Mutating a minibinder against an OmpH family protein

The target was an OmpH family outer membrane protein from Alphaproteobacteria.

Target sequence: MMKYVFVYFSVMVSACSVLAQEKAEVQALRVCVANLDGIQKPYREKIEDQLAHIAEGFKGEFSTLEASLKKEKSELDAIKQKLQENPKTPEPEGFQQRLKTFEKNVQEALKKEENKRQVLQQMVADVEMKFSEALKEALKEVSNQEGYHLILPRGGVLEAKQSLDCTAQVESRLSLKNDMIFDALKVKNG

Starting binder sequence: MSRSSYFKQVYKILLLLKEEAREKLAEFIRENDVTDEEVERFEELFDIFFGEGGFGSFRDFRPFR

Folding the sequences together gives this model.
């Protein structure tokens, strides 16, 4: 009789201990809220400005070449008009070679323009990828350092206490990656 | 579409041929919630890319067609 009462008491005490331990294991959900739009805005603005600056530089290169081509075209057109107005006028020496050289120079200008456009296309793709990766890494590092289980975008939250705000922590971590992000916008020979 | 993705879409448009870019940018502005300030910026960028000496400058030099 005594043996079975002691066994039942031990089982009941053990069950209570397990329940208390399970309750303690669920206590510490750590969540923060980050203003991701505010974090991204200064990066978007700087990226836009640097891409515009690069395009403006290409425009300077094209402008010089355009001026040269305009002058040669005007001279060739004037010669051709004179030949059409008076069919007995002999062709200037080397006129056909000048025409062929001009056509070649136009094709080279078109190719240079296309190559520069492709450079900008690659830069846009690269900087978008680098920024996305940098932000993801910054979020992960803040989560690991602070022990956050969740980081929520502020745009998805109706109300949160200021004590939950981790915007500055994400901004600080992201700023360590600025060189990696903006290296994508350096003009490269290739 | 979020405002952070406008940058990506507009720069994709600006890297098209000029007439296609003009049409697509106008379409983008109509189809999205674009502020007057953003419209002014996108038009400024368009002029940077396609204005005097910009992309498309050489297509009219094909002589003697």
């Amino acid at each position: 009789m005594m043996k079975y009462v002691f066994v039942y008491f031990s089982v009941m005490v053990s069950a209570c201990s397990v329940l208390a331990q399970e309750k303690a294991e669920v206590q510490a959900l750590r969540v923060c809220v980050a203003n991701l739009d505010g974090i991204q805005k200064p990066y978007r603005e700087k990226i836009e400005d640097q891409l515009a600056h690069i395009a403006e530089g290409f425009k300077g290169e094209f402008s010089t070449l355009e001026a040269s081509l305009k002058k040669e075209k005007s001279e060739l057109d004037a010669i051709k008009q004179k030949l059409q107005e008076n069919p007995k006028t002999p062709e200037p020496e080397g006129f056909q070679q000048r025409l062929k050289t001009f056509e070649k120079n136009v094709q080279e200008a078109l190719k240079k323009e296309e190559n520069k456009r492709q450079v900008l296309q690659q830069m846009v793709a690269d900087v978008e990828m680098k920024f996305s990766e940098a932000l993801k890494e910054a979020l992960k590092e803040v989560s690991n350092q602070e022990g956050y289980h969740l980081i929520l975008p502020r745009g998805g939250v109706l109300e949160a206490k200021q004590s939950l705000d981790c915007t500055a922590q994400v901004e600080s971590r992201l700023s360590l990656k600025n060189d990696m992000i903006f290296d994508a916008l350096k003009v490269k020979n290739g | 579409m979020s405002r952070s993705s406008y940058f990506k879409q507009v720069y994709k448009i600006l890297l098209l041929l000029k007439e296609e870019a003009r049409e697509k940018l106008a379409e983008f502005i109509r189809e999205n919630d674009v502020t007057d300030e953003e419209v002014e910026r996108f038009e400024e960028l368009f002029d940077i890319f396609f204005g005097e000496g910009g992309f498309g400058s050489f297509r009219d030099f094909r002589p003697f067609r």

All structures and binding effects described here were computed, and none was measured.

The first variant combined F55->N and G56->R in a binder loop. F55 had nestled among target F62, E113, K116, R117 and L120, and the G56 backbone had hydrogen-bonded to E113. Predicted affinity decreased sharply, and no reliable pose emerged. Losing the ring or crowding the glycine site could each have been responsible.

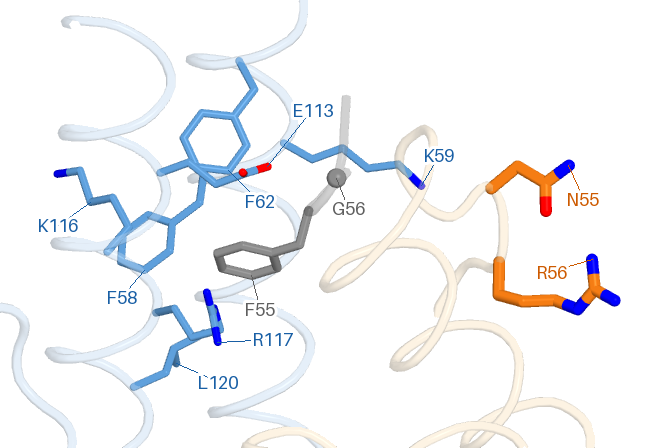
F55->N and G56->R laid onto the earlier pose near target F62, E113, R117 and L120, with old side chains gray, new ones orange and target residues blue. Only one of the repeated predictions is pictured each time, with dashes for its possible hydrogen bonds; the discussion ignores those that don't recur across predictions.

R41->H and D47->G altered binder helix 3, where R41 had formed a salt bridge with target D49 and D47 a backbone hydrogen bond with target K59. The pair was computed to be strongly unfavorable, leaving the binder's placement uncertain. Histidine is mostly uncharged and glycine destabilizes helices, so either might have contributed.

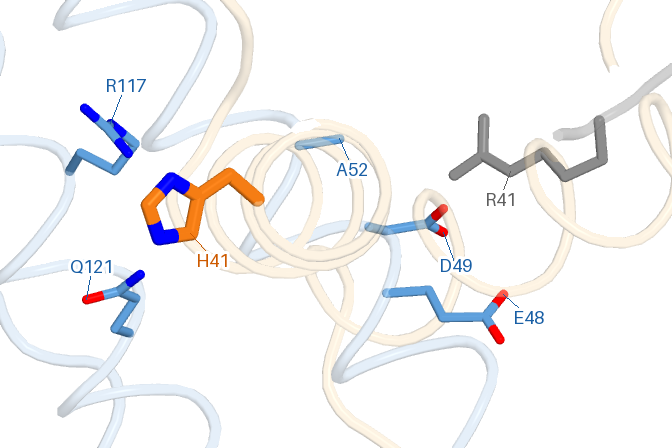
R41->H superimposed on the earlier pose, near target E48, D49 and A52.

In binder helix 1, K8->F replaced a lysine that lay against target E128. Predicted affinity increased, and this became the working design. The ring reached target I47, V127 and F131 as well as E128, probably covering nonpolar surface better than lysine. Binder K12 gained a salt bridge to E128, while binder Y11 and L15 added hydrogen bonds to target A52 and Q121, respectively.

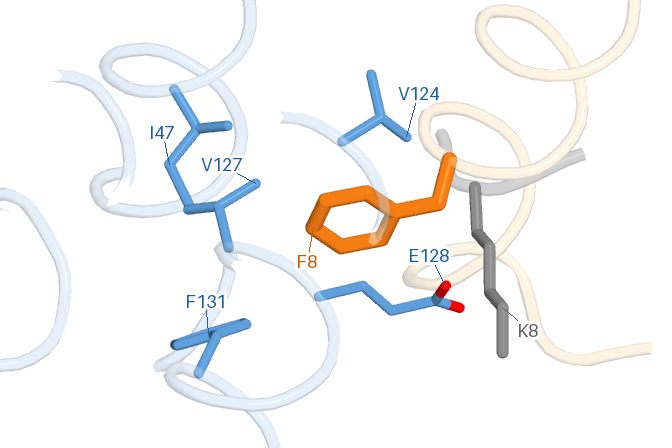
K8->F with target I47, V127, E128 and F131.

Next came R41->Y with G51->Y. Binder R41 now paired with both E48 and D49 of the target, while loop residue G51 only grazed target K59. A large decrease in predicted affinity followed, with no dependable pose. Tyrosine could not supply those salt bridges, though added bulk in the loop may also have mattered.

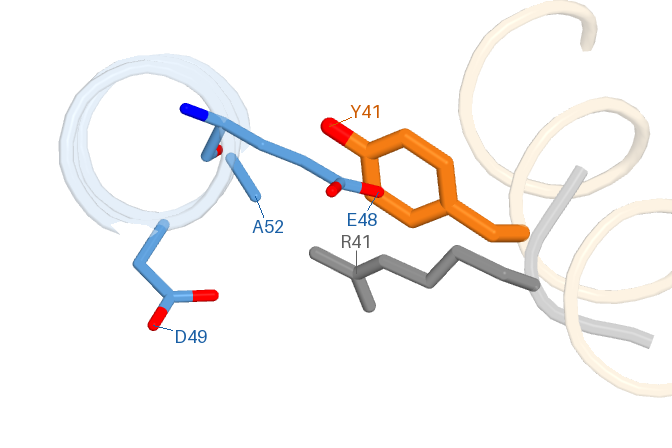
R41->Y overlaid on the earlier pose, beside target E48 and D49.

E52->A and S57->H changed two marginal binder residues: E52 had skimmed target K59 and S63, and S57 target E66 and E113. Predicted affinity was essentially unchanged, and the working design stayed. H57 leaned on E66 and A52 still brushed K59, while a backbone hydrogen bond from binder F64 to target K80 disappeared.

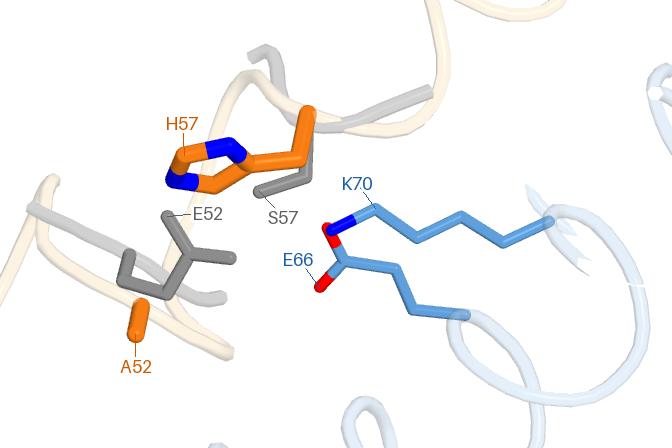
S57->H and E52->A, with target E66 and K70.

F55->Q was tried alone, at the binder ring lying between target F62, L120 and their charged neighbors. It was computed to be highly unfavorable. Glutamine retained only R117, and the binder's hydrogen bonds to target Q121 and K80 were lost. The site apparently needed a broad hydrophobic face.

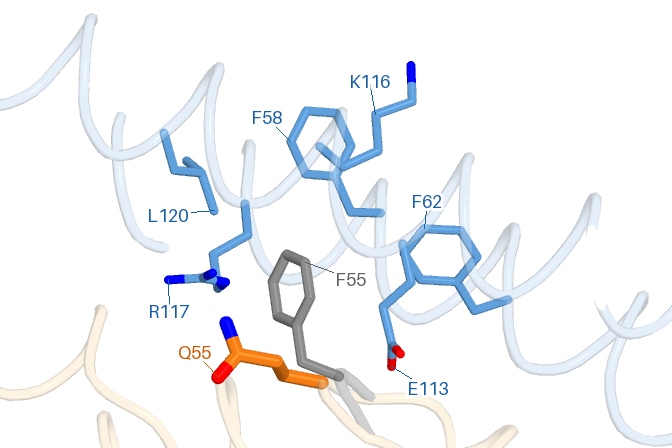
F55->Q among target F62, E113, K116, R117 and L120.

F7->A and F49->M removed two binder rings, F7 from against target I47, E48 and L51, and F49 from target A55. Predicted affinity decreased. A7 touched only E48, and M49 met target L120 instead of A55. Reduced hydrophobic cover in helix 1 was a plausible cause, but the mutations were not separated.

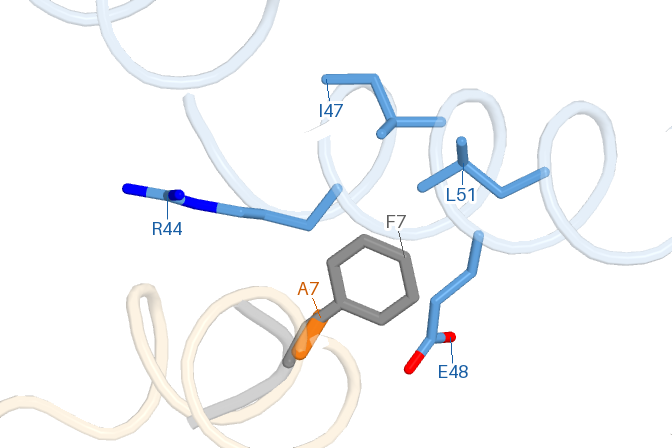
F7->A with target R44, I47, E48 and L51.

F7->L changed the same helix 1 ring, together with L45->R at a binder residue in slight contact with target E48 and A52. The combination was computed to be very unfavorable and gave no trustworthy pose. Leucine may have fitted poorly, or arginine may have disturbed the binder's own packing.

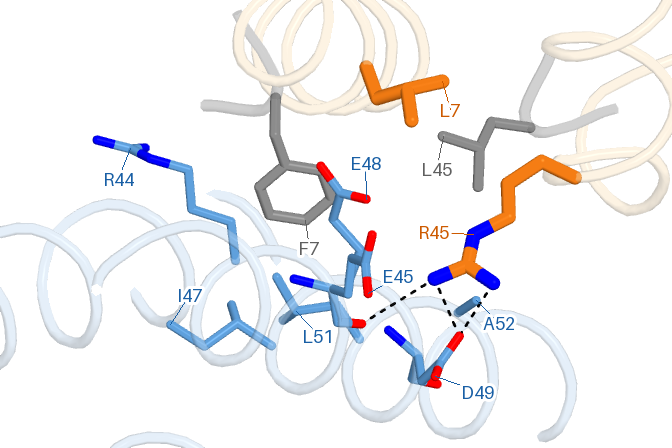
F7->L and L45->R near target I47, E48, L51 and A52.

R41->E reversed the binder charge facing target E48 and D49. It came with F58->Y in binder helix 4, whose ring was surrounded by target F62, L65, E66, L69, A109, L110 and E113. Predicted affinity decreased steeply, and the complex could not be modelled with confidence. Charge repulsion and a buried hydroxyl were both plausible penalties.

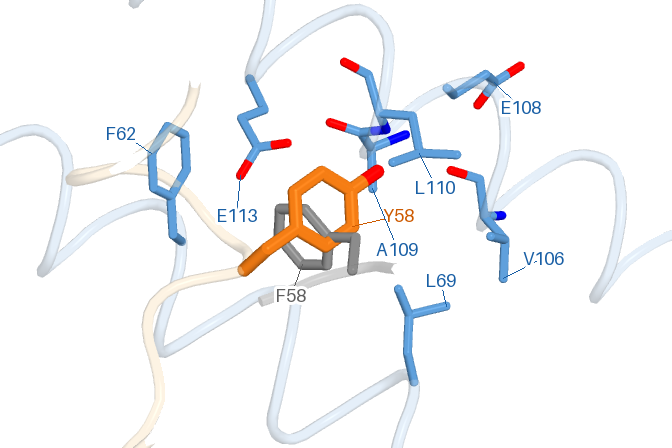
F58->Y placed on the earlier pose, among target F62, L69, A109, L110 and E113.

F8->N was paired with L17->Y. Binder F8 had covered target I47, V127, E128 and F131, whereas loop residue L17 scarcely reached target R117. This variant was computed to be unfavorable. N8 hydrogen-bonded to E128 and Y17 rested on R117, but these gains seemingly did not make up for the lost nonpolar contacts.

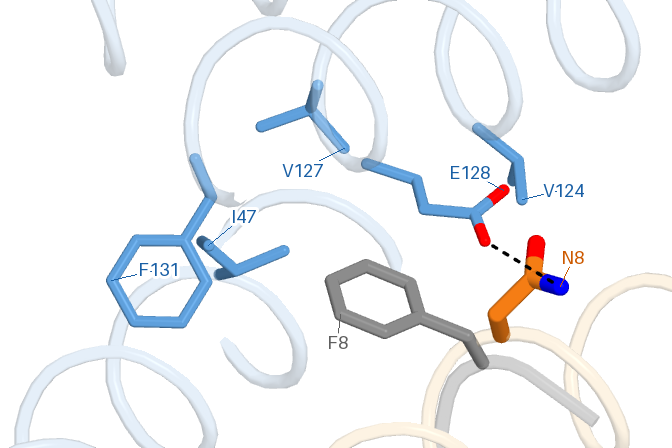
F8->N with target I47, V127, E128 and F131.

G53->A added a methyl group to a binder loop residue that lightly touched target K59, F62, S63 and E66. Predicted affinity decreased greatly, and no convincing pose remained. Such faint contacts did not explain the result; the loop may have required glycine's small size or backbone freedom.

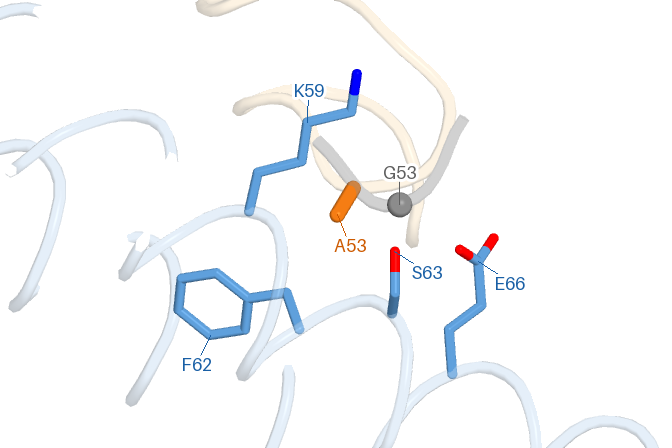
G53->A near target K59, F62, S63 and E66.

F49->R put a charge in binder helix 3, where the ring had sat on target A55. The mutation was computed to be strongly unfavorable, with no well-defined pose. Arginine was probably ill suited to this nonpolar spot near target K59, and the ring may also have supported the binder's fold.

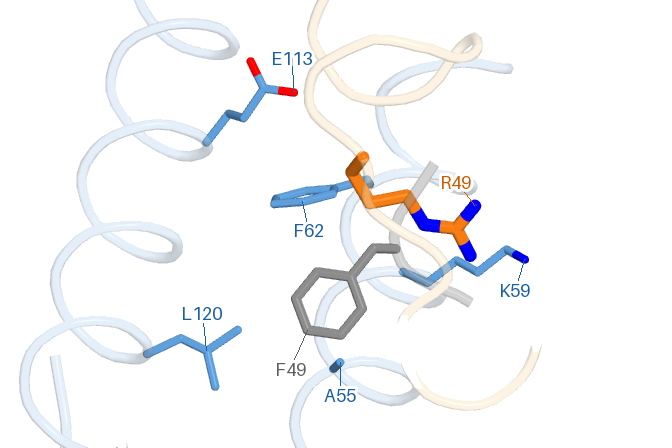
F49->R mapped onto the earlier pose, near target A55, K59, F62 and L120.

E52->D shortened the binder loop acid that skirted target K59 and S63. The computed effect was about neutral, and the mutation was not kept. Aspartate made the same faint contacts. Together with the earlier alanine, this suggested a tolerant position.

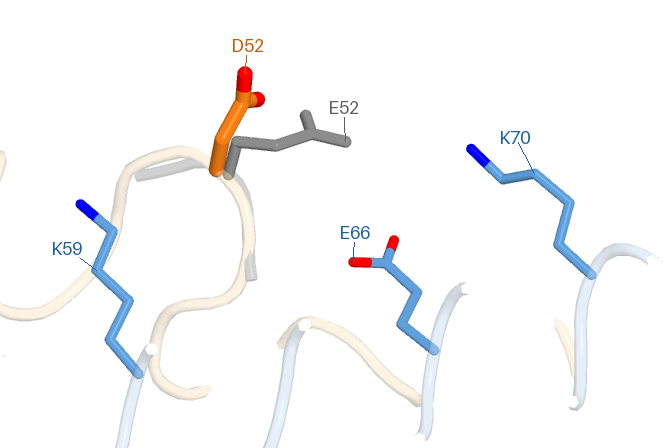
E52->D with target K59, E66 and K70.

F55->V was combined with R59->I. Binder F55 had spanned the site from target F62 to L120, and binder R59 had sat near the like charge of target R117. There was a large decrease in predicted affinity. V55 reached only L120, and I59 just brushed target E113. Binder F58 gained a backbone hydrogen bond to E113 but left target L69, and those from binder D47 and G56 vanished. Any relief of repulsion was apparently outweighed, most likely because valine underfilled the site.

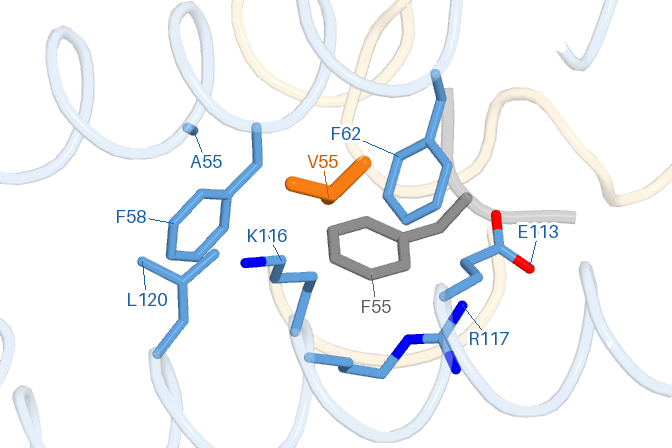
F55->V among target F62, E113, K116, R117 and L120.

S4->M and D47->E followed. In binder helix 1, S4 had hardly reached target Q40 and R44, while D47 had its backbone bond to target K59. The pair was computed to be favorable and became the working design. M4 lay against target Q40, Y43, R44 and F131, E47 kept the K59 bond, and binder I48 added another. Binder F7 lost target L51, binder F8 lost F131, and the bond to target K80 went. Methionine's wider reach may have helped, though neither mutation was tested alone.

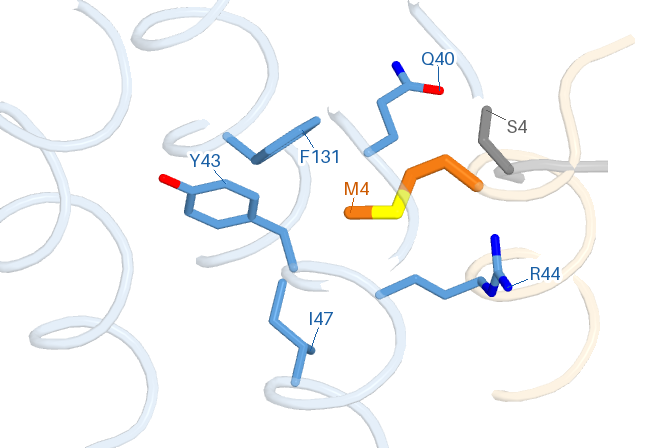
S4->M with target Q40, Y43, R44 and F131.

Y11->M came with L17->P. Binder Y11 had contacted target E48, L51 and V124 and hydrogen-bonded to the E48 backbone; binder L17 had been at the fringe of target R117. Predicted affinity increased, and both mutations were kept. M11 retained L51 and V124 without the hydrogen bond, and P17 remained peripheral. Binder L15 gained target V124, and binder I48 gained target A52. A flexible side chain or a stiffer loop may have let the helices settle closer.

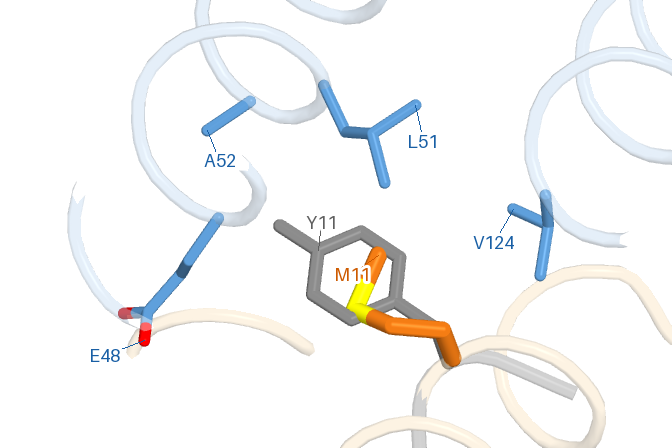
Y11->M with target E48, L51, A52 and V124.

This last variant was the best overall, carrying S4->M, K8->F, Y11->M, L17->P and D47->E. Its interface was modelled confidently, and its predicted affinity was far above that of the starting binder.

Final binder sequence: MSRMSYFFQVMKILLLPKEEAREKLAEFIRENDVTDEEVERFEELFEIFFGEGGFGSFRDFRPFR

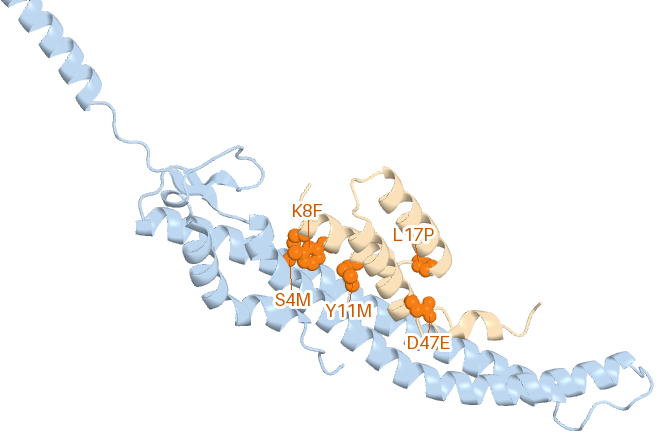
The final complex, with the target pale blue, the binder pale orange and side chains that differ from the start as orange spheres.

For this target, the predictions favor hydrophobic cover in two regions. Binder helix 1 suits M4, F7, F8, M11 and L15, along the surface formed by target Y43, I47, L51, L120, V124, V127 and F131. The loop and helix 4 suit phenylalanines: F55 between target F62 and L120, F58 beside L65, L69 and L110, and the untested F61 against F102 and V106. Between the regions, binder F49 covers target A55.

The favored polar contacts are binder R41 with target E48 and D49, binder K12 with target E128, and backbone hydrogen bonds to target K59 and E113. The evidence for R41 came only from paired mutations. Binder position 52 appears tolerant, and the bond to target K80 dispensable. The predictions argue most directly against glutamine at binder position 55, arginine at 49, and even a methyl group added to G53.